Side-chain swaps in an antibody Fv against a DUF971 protein

The target is a DUF971 domain-containing protein from a Blastocatellia bacterium, possibly a single domain of it.

Target sequence: MNAHAAVRPRAIKKIGASELHILWSDGHTSIYRASYLRRHCRCALCVDEWTGRPLLAPEAIPDDLTIVSVELVGQYALHFQWSDGHSTGIYPFAQLRALCPCEQCAGASSSHAPLT

Starting Fv, with VH and VL each numbered sequentially: VH: DVQLQESGPSLVKPSQTLSLTCSVTGDSGSILEWSWIRKFPGNRLEYMGYVYFNGSASYNPSLKSRISITRDTSKNQYYLDLNSVTTEDTATYYCANLPEGYWGQGTLVTVSA VL: DIVLTQSPATLSVTPGNSVSLSCRASQSLSNGLHWYQQKSHESPRLLIKYVSTLESGIPSRFRGRGRGTRFRLSINSVETEDFGMYFCQQLYGDTYTFGGGTKLEIK

Modelled complex:
Amino acid sequence: MNAHAAVRPRAIKKIGASELHILWSDGHTSIYRASYLRRHCRCALCVDEWTGRPLLAPEAIPDDLTIVSVELVGQYALHFQWSDGHSTGIYPFAQLRALCPCEQCAGASSSHAPLT
Amino acid sequence: DVQLQESGPSLVKPSQTLSLTCSVTGDSGSILEWSWIRKFPGNRLEYMGYVYFNGSASYNPSLKSRISITRDTSKNQYYLDLNSVTTEDTATYYCANLPEGYWGQGTLVTVSA
Amino acid sequence: DIVLTQSPATLSVTPGNSVSLSCRASQSLSNGLHWYQQKSHESPRLLIKYVSTLESGIPSRFRGRGRGTRFRLSINSVETEDFGMYFCQQLYGDTYTFGGGTKLEIK
């Protein structure tokens, strides 16, 4: 169960080349490494759309990956251009909130399925 | 960097609508909400509300019947309308983005007959 | 609304001494709390964001800490330019709120 289904971003900021900071409407701040977000891409090149099986080998994503650009998609998601040339992934805000890697959220998220 | 500048009348008569404009210049791509705050005589700060990047707004419940905050993305401006003002609405009005702490310089509005 | 109670209302200090300002919230906050300085006829100046992160350009003598409902701003070795009002502000709720402020003045 995802306890964060109703949140929205209040601020979205690229910090340096490799970090994205999001302040959420629930008061939480999430700090994401670019490589972390890239490894969680759910586009058709990264996840088989029929079976849900991962197509992306996480080891293929360098730890020093950078964010070339980030853009809003409608009122509900972000789209990234990654330094590896990948740009087909769209990340809904609910998915981003569920992916928060902080100690508090990471402990909680180990018992939850990723959002789709 | 982001710069915020308030503009509008410095004097408004009771019962009228107070209308202010916030003009945004500089790199505002990370700003998702635009807020209005006022400072009363005696240094009390009051959050009034914001408009979100999708056009929806949220207001302080104490003002909800009298306030409107809107934006014009083509002009990079957002607006405050406060209806039915009284002398108790005399304050310095600021536009701001509170998550990142960006503030305009403020504009004093006096409500007086 | 989330009430922020600042204490003391006024704090007198001799330059060179250190002080600590208190902000207490009516409910537990995550890390959504900012500290501002405001001098007469100026806009609020962000000092500390998200409880403990020092804003760029702010001297390292300023330090924020806290969790839950209790938050503090410390100023080590107060300088004459530090006198003025200090406000805490919460970003946890949908309606942001400010504390009533602490006036820092010369003893």
């Amino acid at each position: 169960m995802n306890a964060h289904a109703a949140v929205r971003p209040r601020a979205i900021k690229k910090i340096g080349a490799s970090e994205l900071h999001i302040l959420w409407s629930d008061g939480h701040t999430s700090i994401y490494r670019a490589s972390y977000l890239r490894r969680h891409c759910r586009c058709a090149l990264c996840v088989d759309e029929w079976t849900g099986r991962p197509l992306l080998a996480p080891e293929a994503i360098p730890d020093d990956l950078t964010i070339v650009s980030v853009e809003l998609v409608g009122q509900y998601a972000l789209h990234f251009q990654w330094s590896d040339g990948h740009s087909t992934g769209i990340y809904p805000f609910a998915q981003l909130r569920a992916l928060c890697p902080c100690e508090q959220c990471a402990g909680a998220s180990s018992s939850h399925a990723p959002l789709t | 960097d982001v710069q915020l500048q308030e503009s509008g009348p410095s004097l408004v008569k009771p019962s009228q609508t107070l209308s202010l404009t916030c003009s945004v210049t500089g790199d505002s791509g990370s700003i998702l909400e635009w807020s209005w705050i006022r400072k009363f005589p005696g240094n009390r700060l009051e959050y009034m509300g914001y408009v979100y990047f999708n056009g929806s707004a949220s207001y302080n419940p104490s003002l909800k019947s009298r306030i409107s905050i809107t934006r014009d993305t083509s002009k990079n401006q957002y607006y405050l309308d406060l209806n039915s003002v009284t002398t108790e609405d005399t304050a310095t009005y600021y536009c701001a983005n509170l998550p990142e702490g960006y503030w305009g310089q403020g504009t004093l509005v006096t409500v007086s007959a | 609304d989330i009430v922020l109670t600042q204490s003391p209302a006024t704090l007198s200090v001799t330059p060179g001494n250190s002080v600590s300002l208190s902000c207490r919230a009516s409910q537990s906050l995550s890390n959504g709390l900012h500290w501002y300085q405001q001098k007469s006829h100026e806009s609020p100046r962000l000092l500390i964001k998200y409880v403990s992160t020092l804003e760029s350009g702010i001297p390292s003598r300023f330090r924020g800490r806290g969790r839950g409902t209790r938050f503090r701003l410390s100023i080590n070795s107060v300088e004459t330019e530090d006198f003025g009002m200090y406000f805490c502000q919460q970003l946890y709720g949908d309606t942001y709120t400010f504390g009533g402020g602490t006036k820092l003045e010369i003893k």

All structures and binding effects described here are computed predictions, not measurements.

Under the swap of VH Tyr52 to Trp, in CDR-H2, the predicted affinity moves downward. The tyrosine lies against target Arg8 and hydrogen-bonds to the backbone of target Pro9, presumably through its hydroxyl. Tryptophan is bulkier and lacks that group, which may be why the variant cannot be placed reliably on the target. Tyr52 stays.

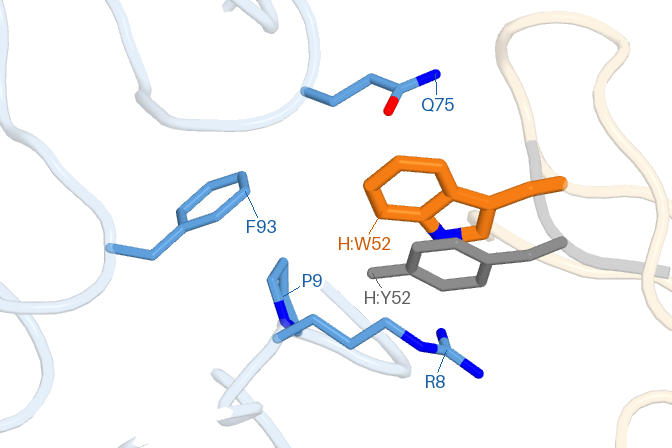
VH Tyr52 to Trp near target Arg8, Pro9, Gln75 and Phe93, with the old side chain gray, the new one orange and target residues blue. In every panel, a dashed line is a polar contact in that particular model; the description keeps to bonds found in a majority of the models.

When VH Tyr52 to His is examined, the result is a predicted loss of binding relative to the starting design. Again the binding geometry is uncertain. Histidine can form hydrogen bonds, but it is shorter than tyrosine and may be unable to reach the target's Pro9 backbone. The swap is dropped.

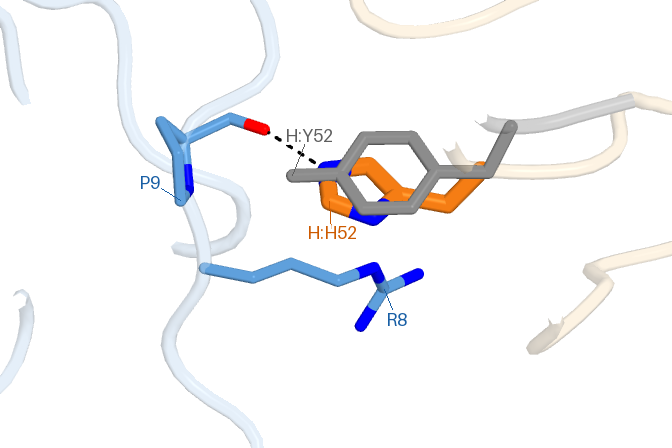
VH Tyr52 to His beside target Arg8 and Pro9.

Predicted affinity following VH Leu32 to Val, in CDR-H1, turns out higher. Leucine rests on the target from Pro9 through Ile12. Valine gives up Ala11, picks up Leu72, and the Fv shifts its position. VH Ser30 now meets target Ile12, VH Phe53 meets target Phe93, and VH Asn54 hydrogen-bonds to the backbone of target Gln75. In exchange, VH Pro99 leaves target Leu23, VL Tyr92 leaves target Asp26, and VL Tyr96 loses its hydrogen bond to target Arg10. The smaller side chain probably lets the VH loops settle closer to the target's hydrophobic residues. This variant becomes the best design so far.

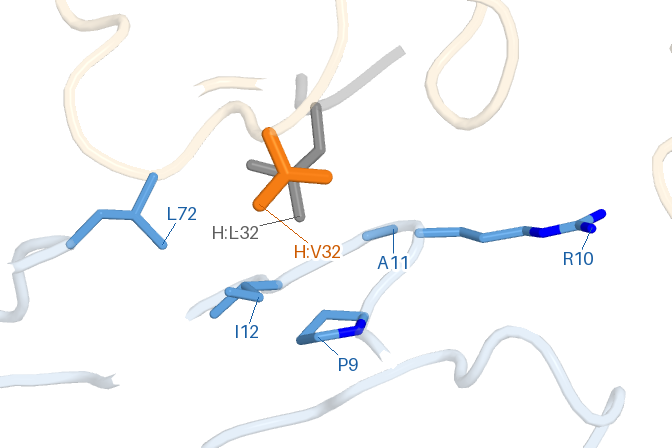
VH Leu32 to Val with target Pro9, Arg10, Ala11, Ile12 and Leu72.

Under VH Tyr52 to Trp, now combined with Val32, the computed affinity falls steeply. Tyrosine keeps its contacts with target Arg8 and Pro9 in the shifted complex, whereas tryptophan again yields no dependable binding mode. The shift evidently does not make the larger ring acceptable, and Tyr52 is retained.

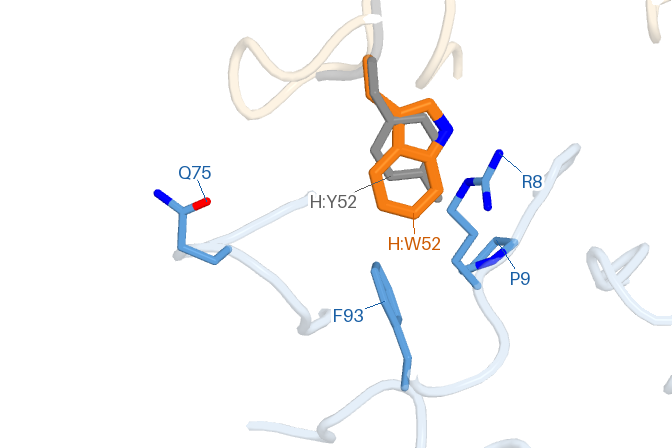
VH Tyr52 to Trp, with the variant overlaid on the earlier design's pose, near target Arg8, Pro9, Gln75 and Phe93.

For VL Leu91 to Phe, in CDR-L3, modelled binding is roughly level with the best design so far. Both residues hydrogen-bond to target Arg10 through the backbone. The ring adds packing against target Arg10 and Leu23, and VL Tyr96 regains its hydrogen bond to Arg10. These additions bring no clear benefit, for reasons the contacts do not reveal. Leu91 remains.

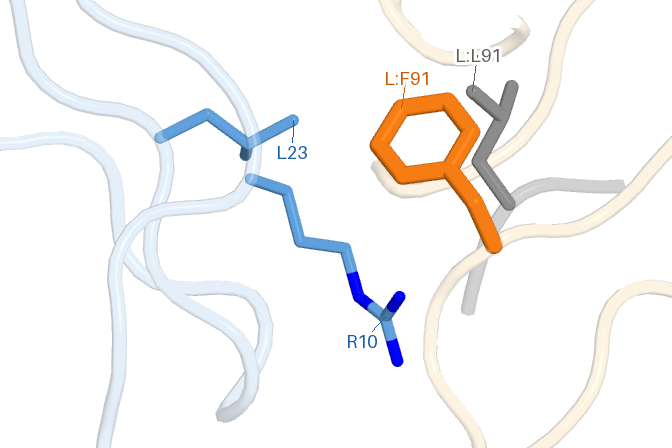
VL Leu91 to Phe next to target Arg10 and Leu23.

Computed affinity following VH Tyr52 to Phe turns out much lower, and the complex can no longer be modelled with confidence. Phenylalanine keeps the ring that lies against target Arg8 and removes only the hydroxyl. This is good reason to infer that the hydroxyl, with its likely bond to the target's Pro9 backbone, helps fix the Fv in place. The swap is discarded.

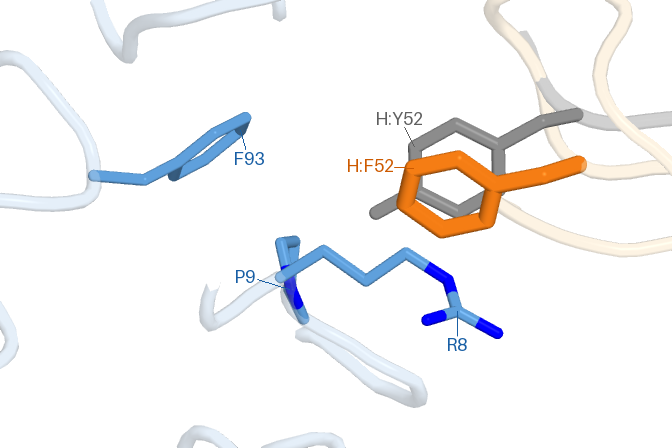
VH Tyr52 to Phe near target Arg8, Pro9 and Phe93.

Under VH Asn54 to Leu, in CDR-H2, the predicted affinity drops sharply. Asparagine sits against Gln75 in a target loop and hydrogen-bonds to its backbone. With leucine, no trustworthy arrangement of the complex emerges. A nonpolar side chain probably suits these polar surroundings poorly, and leucine may also disturb the turn of the CDR. Asn54 is kept.

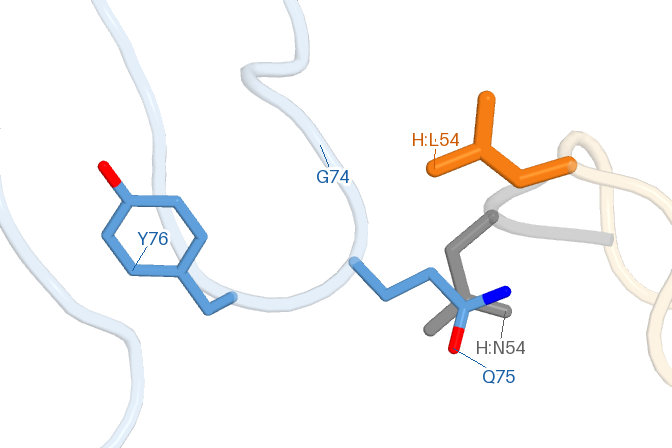
VH Asn54 to Leu beside target Gly74, Gln75 and Tyr76.

Examining VL Tyr96 to Trp, in CDR-L3, gives a predicted gain in binding over the best design so far. Tyrosine touches only target Arg10, while the broader indole spans Arg10 and Leu23. VH Glu33 now packs against that arginine and forms a salt bridge with it, and framework VH Tyr47 hydrogen-bonds to it. VH Asn54 loses its hydrogen bond to target Gln75, VH Pro99 leaves target Arg10, and VL Tyr50 leaves target Leu23. The gain plausibly comes from enclosing Arg10 with both an aromatic face and a negative charge. Trp96 is carried forward.

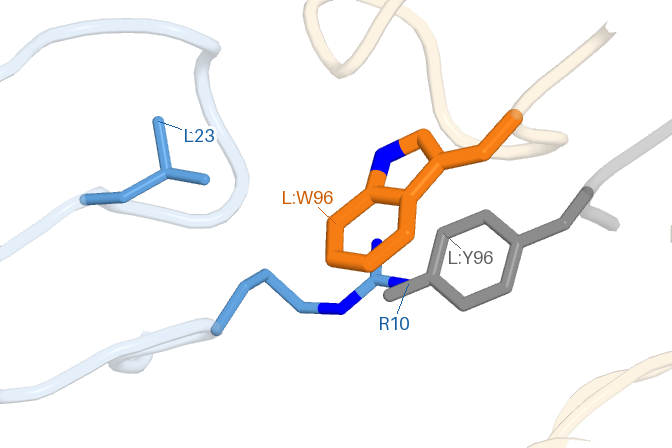
VL Tyr96 to Trp with target Arg10 and Leu23.

Modelled affinity following VH Ser30 to Leu, in CDR-H1, turns out higher. Serine reaches only target Ile12. Leucine keeps that contact and extends to Val70 and Glu71 on another target strand, although VH Val32 no longer touches Ile12. Covering this largely nonpolar patch with a hydrophobic side chain is the likely benefit. Leu30 joins Val32 and Trp96 in the best design so far.

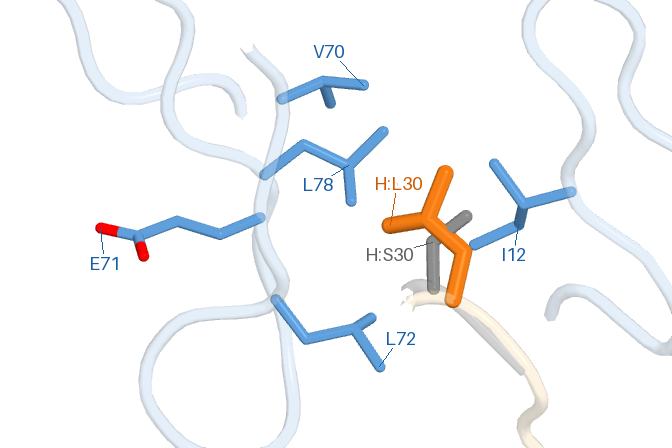
VH Ser30 to Leu among target Ile12, Val70, Glu71, Leu72 and Leu78.

Under VH Tyr52 to Arg, the expected affinity moves downward. Arginine still lies against target Arg8, but it puts like charges together and loses both the packing and the hydrogen bond with target Pro9. VH Phe53 also parts from target Phe93, and hydrogen bonds disappear between VH Ser56 and target Arg8 and between VL Asn31 and target Thr29. Repulsion probably adds to the cost of losing the tyrosine, which stays.

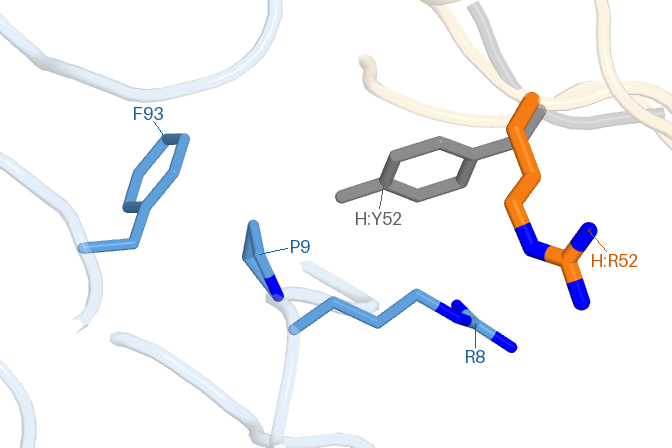
VH Tyr52 to Arg near target Arg8, Pro9 and Phe93.

For VH Glu100 to Met, in CDR-H3, the result is a predicted loss of binding against the best design so far. Methionine preserves the packing on target Lys13 but cannot form glutamate's salt bridge. VH Val32 regains target Ile12 and VL Asp94 pairs with target Arg8, while VH Tyr47, Tyr52 and Ser56 lose contacts with target Arg10, Pro9 and Arg8, respectively. The negative charge appears to matter, perhaps especially because framework VL Lys49 also lies near Lys13. Glu100 is retained.

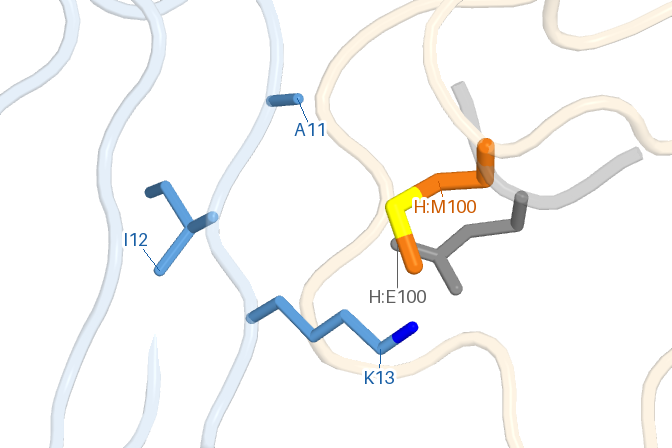
VH Glu100 to Met with target Ala11, Ile12 and Lys13.

Predicted affinity following VL Trp96 to Glu turns out essentially unchanged. Packing on target Arg10 and Leu23 gives way to a salt bridge with Arg10. VH Glu33 gains a salt bridge to target Arg8, and VH Asn54 and Pro99 recover their earlier contacts with target Gln75 and Arg10. Meanwhile VH Tyr47 and Tyr50 let go of Arg10, and VH Tyr52 stops packing on target Pro9. Charge pairing and broad aromatic packing seem to be comparable ways of engaging this arginine. With no clear gain, Trp96 remains.

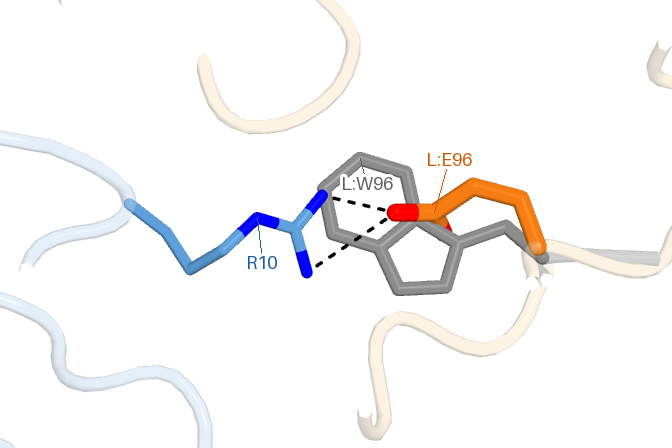
VL Trp96 to Glu at target Arg10, with the old binder overlaid on the new pose.

Under VH Asn54 to Asp, the computed affinity moves upward. Aspartate has nearly the shape of asparagine and still rests on target Gln75, but its charge adds a salt bridge to target Arg8. Together with the leucine result, this suggests that the position needs a small polar residue, preferably an acidic one. Asp54 enters the best design so far.

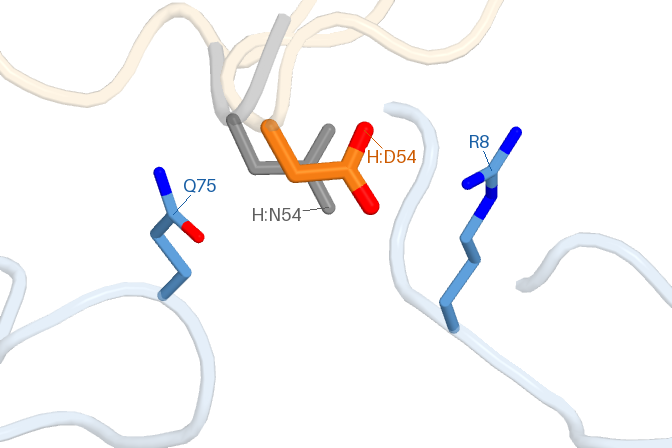
VH Asn54 to Asp with target Arg8 and Gln75.

When VH Leu30 to Arg is examined, modelled binding falls short of the best design so far. Arginine keeps contact with target Ile12 and Val70 and adds a hydrogen bond to the Val70 backbone. However, it loses the packing on target Glu71 without forming a salt bridge there, and VH Phe53 leaves target Phe93. As with serine, a polar side chain seems to serve this patch less well than leucine, which is kept.

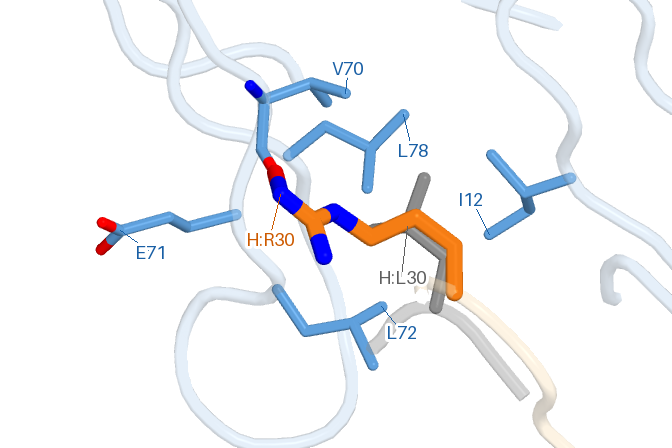
VH Leu30 to Arg among target Ile12, Val70, Glu71, Leu72 and Leu78.

Expected affinity following VH Ser28 to Thr, in CDR-H1, turns out about the same. Neither residue makes lasting contact with the target, so the added methyl group presumably has nothing to act on. Ser28 stays.

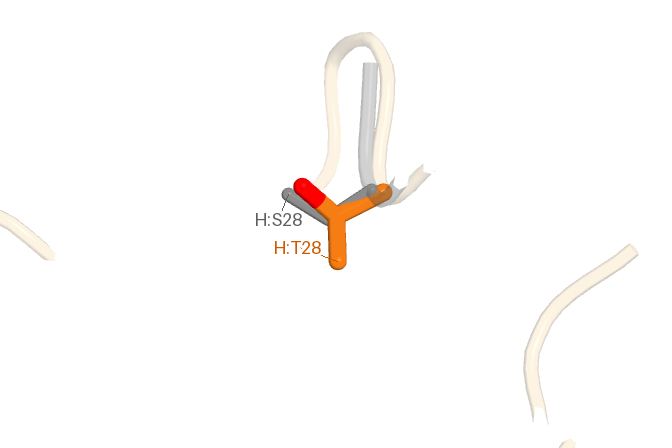
VH Ser28 to Thr, with no target residue close enough to be drawn.

The best design overall combines VH Ser30 to Leu, VH Leu32 to Val, VH Asn54 to Asp and VL Tyr96 to Trp. It is predicted to bind far better than the starting Fv, and its interface is modelled with confidence.

Final sequence: VH: DVQLQESGPSLVKPSQTLSLTCSVTGDSGLIVEWSWIRKFPGNRLEYMGYVYFDGSASYNPSLKSRISITRDTSKNQYYLDLNSVTTEDTATYYCANLPEGYWGQGTLVTVSA VL: DIVLTQSPATLSVTPGNSVSLSCRASQSLSNGLHWYQQKSHESPRLLIKYVSTLESGIPSRFRGRGRGTRFRLSINSVETEDFGMYFCQQLYGDTWTFGGGTKLEIK

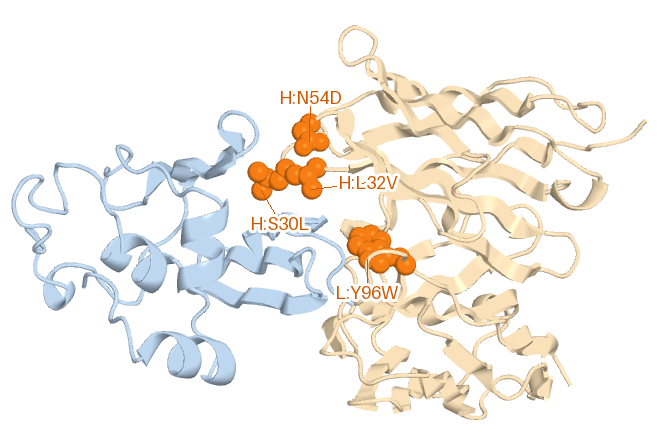
The whole final complex, with the target pale blue, the binder pale orange and the side chains that differ from the start shown as orange spheres.

For this target, the predictions favor a binder that meets its basic residues with acidic and aromatic side chains. Target Arg8 and Pro9 call for tyrosine at VH 52, with aspartate at VH 54 to pair with the arginine. Target Arg10 is held by VH Glu33, Tyr47 and Tyr50 together with VL 96, where tryptophan or glutamate serves about equally. Target Lys13 prefers the glutamate at VH 100. The nonpolar surface around target Ile12, Val70, Leu72 and Phe93 suits leucine at VH 30 and the compact valine at VH 32, alongside VH Phe53.

The predictions argue against replacing VH Tyr52, even with another aromatic residue, and against leucine at VH 54, arginine at VH 30 or an uncharged methionine at VH 100. Phenylalanine at VL 91 and threonine at VH 28 are tolerated but offer no predicted advantage.